# Editing a nanobody against a cytoplasmic protein

The binder covered a largely hydrophobic surface of the target, a cytoplasmic protein. Strands and loops bearing leucine, valine and tyrosine formed most of it, with acidic residues at one edge and an aromatic stretch of helix alongside.

Target sequence: MKDYMENVLPLGSVVRVNFDEKVEYVITTRGVLLDDETFYDYGGVLHPVGLTAESYKLFNHSDIVEVKFEGYKNKIETQFAAKFKVWRNEFVEKVIEKNKEEKEEQLVEG

Starting nanobody: QVQLVESGGGLVQPGGSLRLSCAASGFNFAFGVVGWYRQAPGKQRELVARFSSAVPNKYADSVKGRFTISGDNAKNTVYLQMNSLKPEDTAVYYCNAKKIVFFGDTEPYSYWGQGTQVTVSS

Modelled complex:
Amino acid sequence: MKDYMENVLPLGSVVRVNFDEKVEYVITTRGVLLDDETFYDYGGVLHPVGLTAESYKLFNHSDIVEVKFEGYKNKIETQFAAKFKVWRNEFVEKVIEKNKEEKEEQLVEG
Amino acid sequence: QVQLVESGGGLVQPGGSLRLSCAASGFNFAFGVVGWYRQAPGKQRELVARFSSAVPNKYADSVKGRFTISGDNAKNTVYLQMNSLKPEDTAVYYCNAKKIVFFGDTEPYSYWGQGTQVTVSS
Repeated sequence: MKDYMENVLPLGSVVRVNFDEKVEYVITTRGVLLDDETFYDYGGVLHPVGLTAESYKLFNHSDIVEVKFEGYKNKIETQFAAKFKVWRNEFVEKVIEKNKEEKEEQLVEG
Repeated sequence: QVQLVESGGGLVQPGGSLRLSCAASGFNFAFGVVGWYRQAPGKQRELVARFSSAVPNKYADSVKGRFTISGDNAKNTVYLQMNSLKPEDTAVYYCNAKKIVFFGDTEPYSYWGQGTQVTVSS
């Protein structure tokens, strides 16, 4: 659902994800890019281990199958969530526009 | 200061294997995205494989099933195992490292190695 991004989870939320259903992740990061086309809503670490090279995973809201605990919310978090939505929408628009340009370039080359 | 050193290239017959290494200093692969790229004479540089410990590996269609990318965090090194090599795999192979970009950053920083030649010919 498109509306799921209006409810971005706060830092410290504990979730279970579809790719590793036996464990829980603590959300430590929101908004992660691997490159100019690859976006993830969250970064999280394995509960109770915390941050290690192997415990840090990237995933999207759609990968979450259960929210075990919703993290701390205050006015600053509400303001962040609003900015995050704007930033994410701008990124999506950039990716759509880039894909149109690459498709046009391939047609010219072919 | 970031340094990427590629090794493992060489001359090999069709059907052979090579293992490329990319060792880093000044860059922590645990929070980076490492890619192997290749460039044949007269062609554009293309992505071959991408590794990040946080997500599944990605491969170019032309190498799926033949190449495997992997990382060793203890050695801060990423490997490209290349099996069933074909003449069309002949290229200079470059290691690329990018910092994962977080919300609020303007652009990723990208670092390149100097490349290692792979030649597949009978």

Residues are numbered sequentially along each chain, not by an antibody scheme. All structures and outcomes here were computed, and none was checked by experiment.

In the starting model, the binder's CDR1 lay against the loop carrying target L51, A53 and Y56. CDR2 made backbone hydrogen bonds to target K57 and L58 and a salt bridge to D35. CDR3 ran along target G31 to L34 and reached the helix at F80 to W87. Each trial edited the best design so far and was compared with it.

## Trial 1: R50→E/V55→W

Both edits fell in CDR2, where binder R50 formed the salt bridge with target D35 and binder V55 nestled against target L34, Y40 and L58. The modelled interaction got weaker, and the edits were dropped.

The variant could not be placed reliably, so its contacts are unknown. Glutamate would face a like charge, and tryptophan might overfill a site that suited valine. Either could explain the loss.

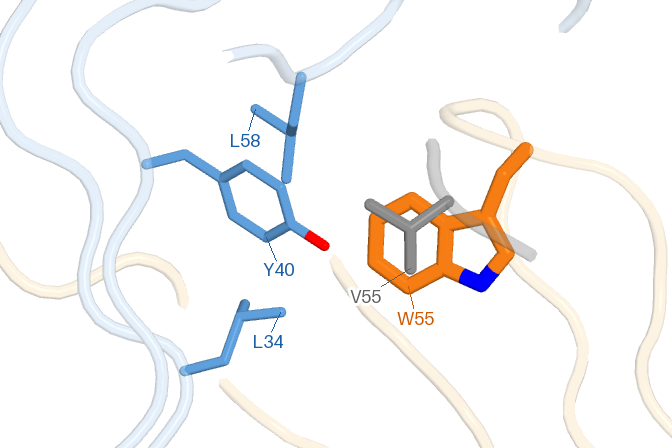
V55→W beside target L34, Y40 and L58, with the old side chain in gray, the new one in orange and target residues in blue. Each close-up shows one of several predicted models, with close polar atoms joined by dashes; a bond that most other predictions lack is treated as absent in the text.

## Trial 2: V101→R

Binder V101, in CDR3, rested on target L33 and shared a backbone hydrogen bond with it. With arginine there, the predicted strength stayed about the same, and the starting design remained the best.

R101 kept both interactions and added a salt bridge to target D36. Its long aliphatic stem probably stood in for valine. An exposed ion pair often gains little over contact with water, which may be why the bridge brought no clear benefit.

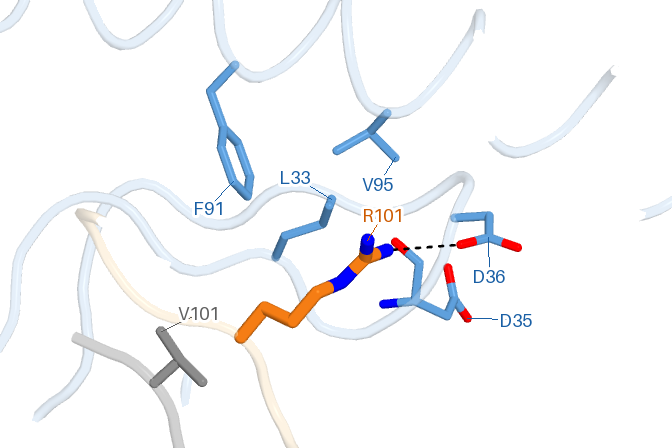
V101→R with target L33, D35, D36, F91 and V95.

## Trial 3: S53→P

In CDR2, binder S53 hydrogen-bonded to the backbone of target A53, while its own backbone bonded to target K57. Proline left the modelled interaction essentially unchanged and was not kept.

The bond to A53 disappeared and the one to K57 survived. The serine hydroxyl therefore seemed to contribute little, although a stiffer loop could have offset its loss.

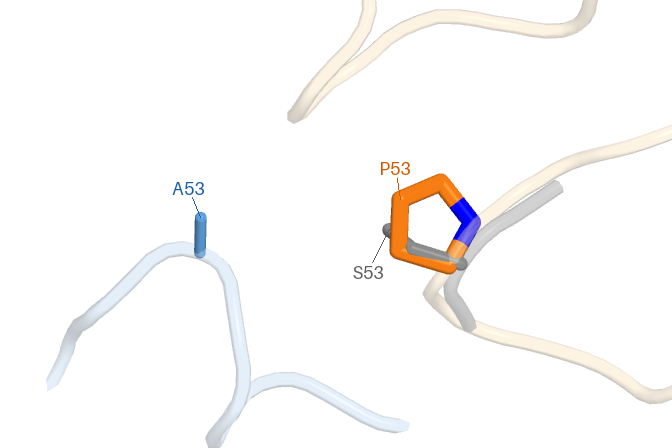
S53→P next to target A53.

## Trial 4: F103→N/G104→F

Binder F103, in CDR3, lay against target F80, K83, F84 and W87 and made a backbone hydrogen bond with G31. Its neighbour G104 only grazed target W87. Together the edits made no real difference to the modelled interaction, and neither was retained.

N103 had no lasting contact, but F104 took over the packing against target F80, F84 and W87, and binder F102 gained contact with target Y56. The helix apparently accepted a ring from either position, so one edit may have compensated for the other.

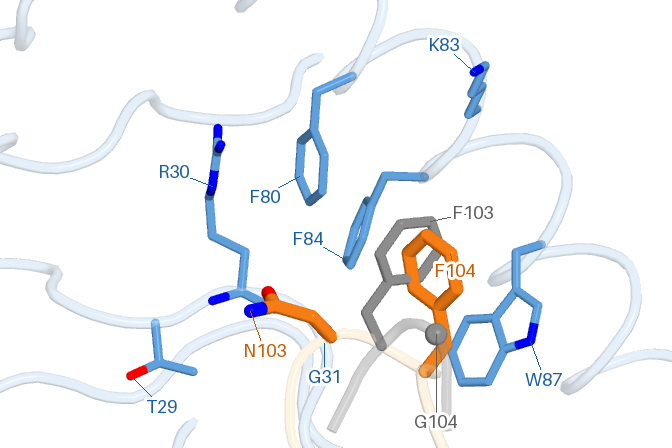
F103→N/G104→F among target T29, R30, G31, F80, K83, F84 and W87.

## Trial 5: F31→P/V101→D

Binder F31, in CDR1, leaned on target L51 and Y56, and V101 lay along target L33. This pair weakened the modelled interaction and was discarded.

No dependable pose emerged. Proline would remove an aromatic contact and constrain CDR1, while aspartate would offer L33 little hydrophobic surface and bring negative charge near target D35 and D36. The two effects could not be separated.

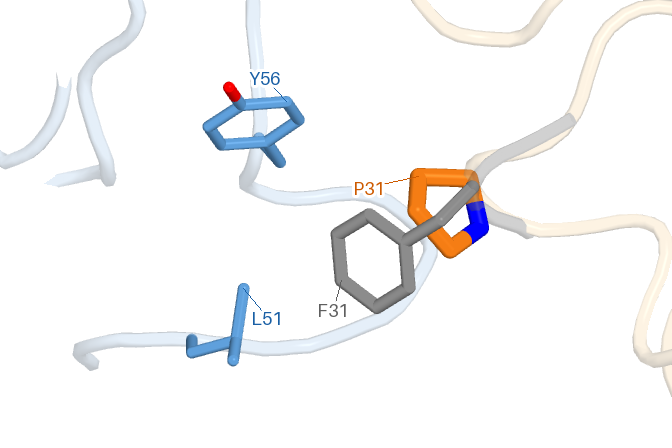
F31→P near target L51 and Y56, with the variant laid onto the earlier design's pose.

## Trial 6: F102→L/F103→D

These edits replaced adjacent CDR3 rings: F102, which touched target T29 and V32, and F103, which met the helix and bonded to target G31. The predicted interaction came out weaker, so the starting design stood.

The binding position was too uncertain to read contacts from. Unlike trial 4, this variant supplied no replacement ring, and a carboxylate would be a poor partner for the helix's aromatic face. The smaller side chain at 102 may also have contributed.

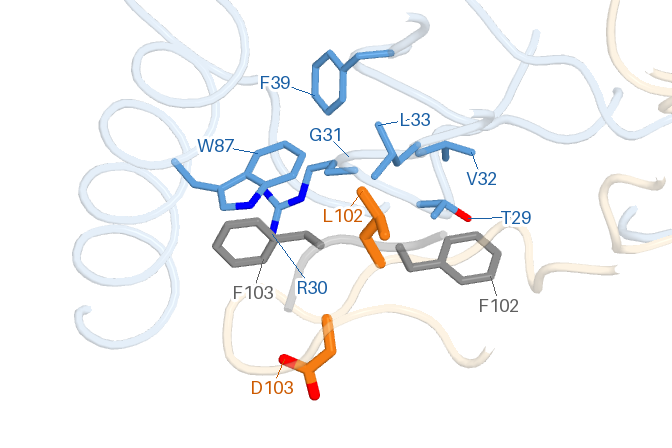
F102→L/F103→D with target T29, R30, G31, V32, L33, F39 and W87.

## Trial 7: A30→T/V101→M

Binder A30, in CDR1, touched target A53, and V101 held its side-chain and backbone contacts with target L33. The modelled interaction got stronger, making this variant the best design so far.

T30 and M101 kept the same partners as the residues they replaced. The pose shifted, and binder F103 lost contact with target F84. Slightly larger side chains may have fitted better, but the contacts did not explain the gain or assign it to either edit.

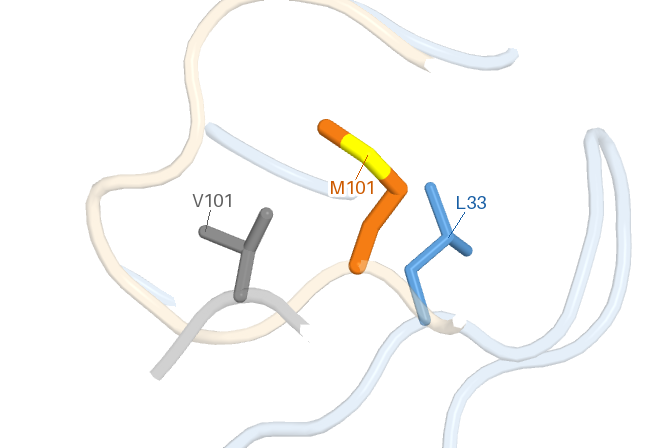
V101→M against target L33.

## Trial 8: S52→P

Binder S52, in CDR2, made only glancing contact with target L34. Proline weakened the modelled interaction and was not carried forward.

P52 brushed L34 just as lightly, and the differences appeared elsewhere. Binder I100 gained contact with target V32, but binder T30 came away from target A53, and binder N73 lost a hydrogen bond to target E54. Proline may have altered the loop's shape enough to unsettle that side of the interface.

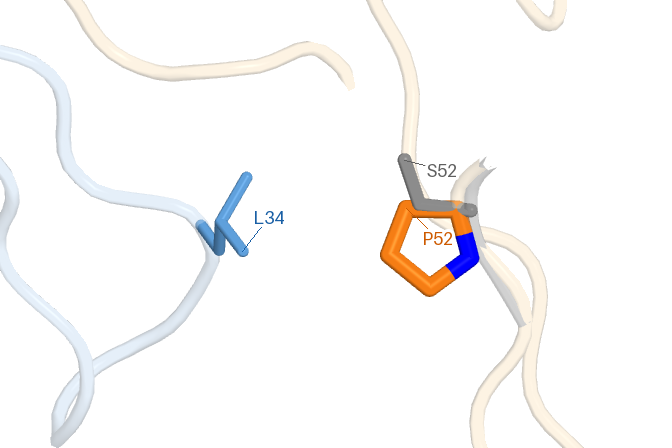
S52→P beside target L34, with the old binder laid onto the new pose.

## Trial 9: A54→K

Binder A54 sat against target Y56, K57 and L58, with a backbone hydrogen bond to L58. Lysine made the predicted interaction weaker, and alanine stayed.

The model settled on no clear pose. Backbone pairing brings the chains close here, probably leaving little room for a long side chain, and the new positive charge would also have been near target K57.

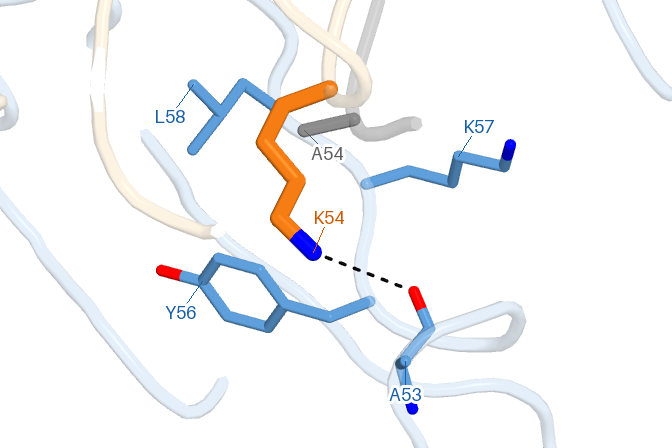
A54→K with target A53, Y56, K57 and L58.

## Trial 10: V55→L/F103→K

In the best design so far, binder V55 touched target Y40 and L58, while F103 touched target F80 and W87 and bonded to G31. The modelled interaction became much weaker, and both edits were rejected.

No trustworthy pose was found. Lysine would put a charge against aromatic residues and near target K83. Leucine, though chemically close to valine, is longer and branches differently, so it too may have fitted poorly.

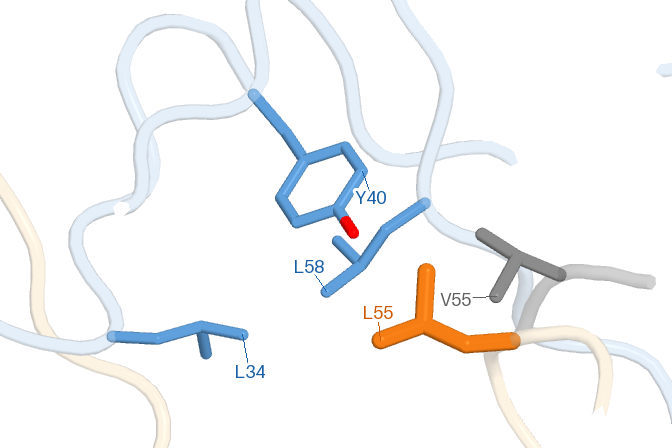
V55→L beside target L34, Y40 and L58.

## Trial 11: K99→E/M101→R

Binder K99, in CDR3, had no persistent contact with the target, whereas M101 lay on target L33 and bonded to its backbone. These edits strengthened the modelled interaction, and both joined the best design so far.

E99 made no lasting contact either. R101 preserved the interactions with L33, without the D36 salt bridge of trial 2. Binder I100 gained contact with target V32, and binder F103 with target G31, suggesting that CDR3 had settled closer. Arginine alone had been neutral earlier, but in a different background, so neither edit could be given the credit.

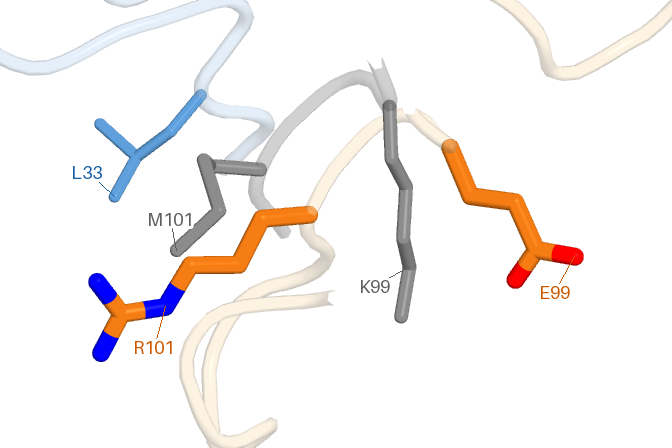
K99→E/M101→R with target L33.

## Trial 12: F103→L

Binder F103 now touched target G31, F80 and W87, and still bonded to the G31 backbone. The modelled interaction held roughly level with leucine, and phenylalanine was retained.

L103 lost F80 but kept the hydrogen bond and the contacts with G31 and W87. A nonpolar side chain thus appeared sufficient here, even without a ring.

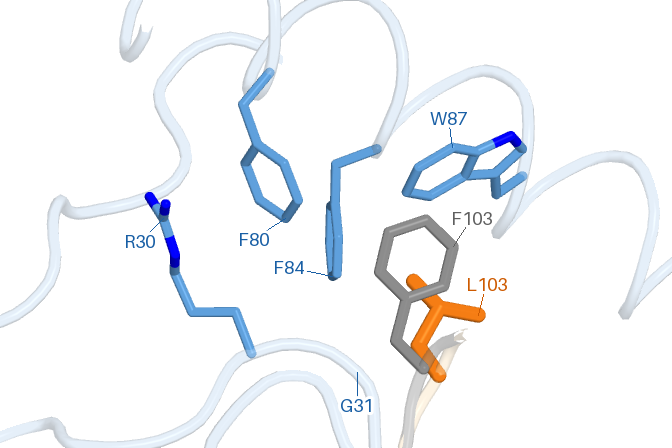
F103→L among target R30, G31, F80, F84 and W87.

## Trial 13: S53→Q/A54→W

Binder S53 bonded through its backbone to target K57, and A54 fitted against target Y56, K57 and L58. A large weakening of the modelled interaction followed, and the pair was abandoned.

The variant had no reliable pose. Since position 53 had tolerated proline and lysine alone had done harm at 54, crowding by tryptophan seemed the likelier cause, though glutamine was never tested separately.

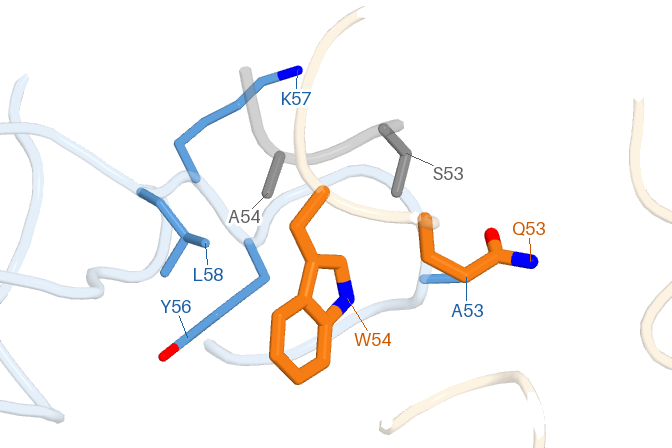
S53→Q/A54→W with target A53, Y56, K57 and L58.

## Trial 14: F31→V/A54→S

Binder F31 covered target L51 and Y56, and A54 met Y56 as well as K57 and L58. The predicted interaction was far weaker, leaving the best design so far unchanged.

The placement was again uncertain. Valine would reach less far than phenylalanine, and serine, although small, would bring a hydroxyl into a mostly nonpolar contact. Either or both could have loosened the packing around Y56.

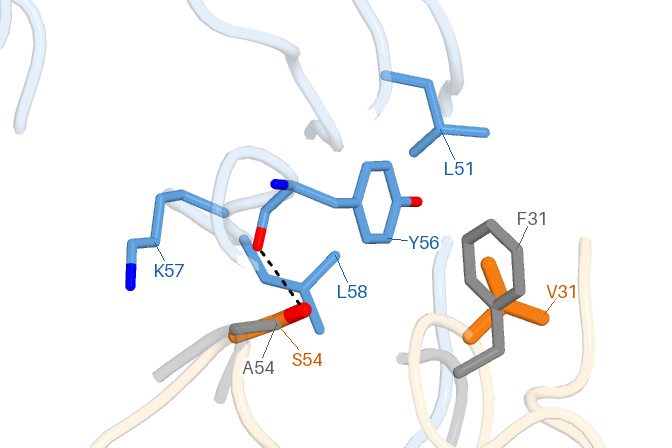
F31→V/A54→S near target L51, Y56, K57 and L58.

## Trial 15: I100→F

Binder I100, in CDR3, rested on target V32 and L34. With phenylalanine the modelled interaction got much stronger, and this became the best design so far.

F100 kept those contacts and also reached target Y56 and L58. The ring probably filled hydrophobic space that isoleucine had left open, linking the strand held by CDR3 to the patch held by CDR1 and CDR2. As the only edit, it accounted for the gain.

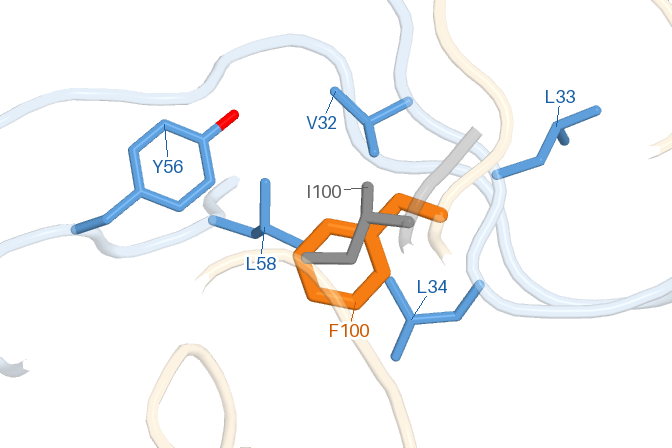
I100→F among target V32, L33, L34, Y56 and L58.

## Trial 16: K98→R

Binder K98, in CDR3, made no consistent contact with the target. Arginine left the predicted strength about where it was and was not adopted.

R98 touched target D35, but no salt bridge was seen. The edit conserved charge, and the added contact was probably too peripheral to matter.

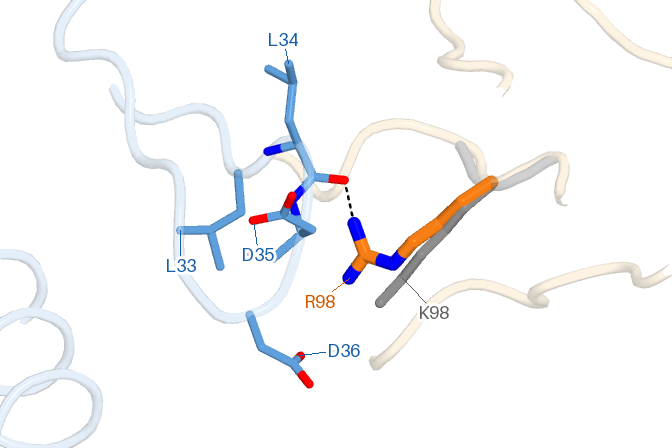
K98→R with target L33, L34, D35 and D36.

## The best design

The overall best came from trial 15 and differed from the start by A30→T/K99→E/I100→F/V101→R.

Final sequence: QVQLVESGGGLVQPGGSLRLSCAASGFNFTFGVVGWYRQAPGKQRELVARFSSAVPNKYADSVKGRFTISGDNAKNTVYLQMNSLKPEDTAVYYCNAKEFRFFGDTEPYSYWGQGTQVTVSS

Its modelled interaction was much stronger than the starting design's, though the predicted interface was only moderately confident. In that model, binder R50 bonded to target T38 as well as D35, F103 touched F80, K83, F84 and W87, and T30 showed no steady contact.

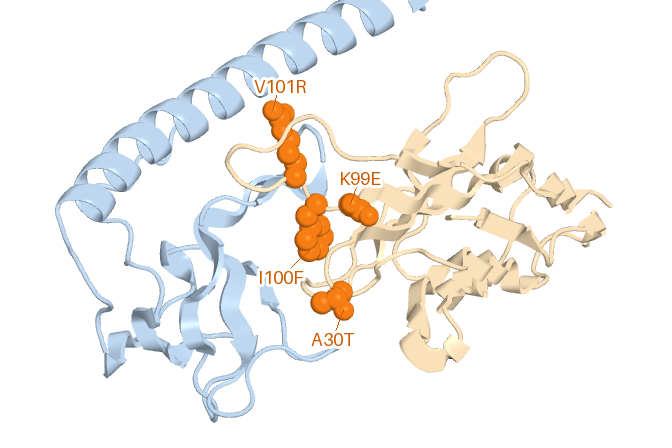
The final complex, with the target in pale blue, the binder in pale orange and side chains that differ from the start as orange spheres.

## What this target wants from a binder

Above all, the predictions favored a large hydrophobic side chain at binder position 100, where phenylalanine spanned target V32, L34, Y56 and L58. Around it, the interface rested on the rings of binder F31 and F102, compact nonpolar residues at 54 and 55, and R50 facing target D35. Of these, only 54 was edited alone, so the case for the others is less firm.

The favored designs also kept backbone hydrogen bonds from binder 54, 101 and 103 to target L58, L33 and G31. Position 101 accepted valine, methionine or arginine, each offering L33 an aliphatic surface. The helix near target W87 was served by phenylalanine or leucine at 103, or by phenylalanine at 104.

The predictions argued against proline at 52 and lysine at 54. Less directly, they discouraged other replacements at 54, smaller residues at 31, larger ones at 55, charge at 103, and acids at 50 or 101. Binder E107 remained close to the like charge of target D36, a possible repulsion left untested. Added contacts with target D35 and D36 brought no clear predicted gain, while filling the hydrophobic centre brought a large one.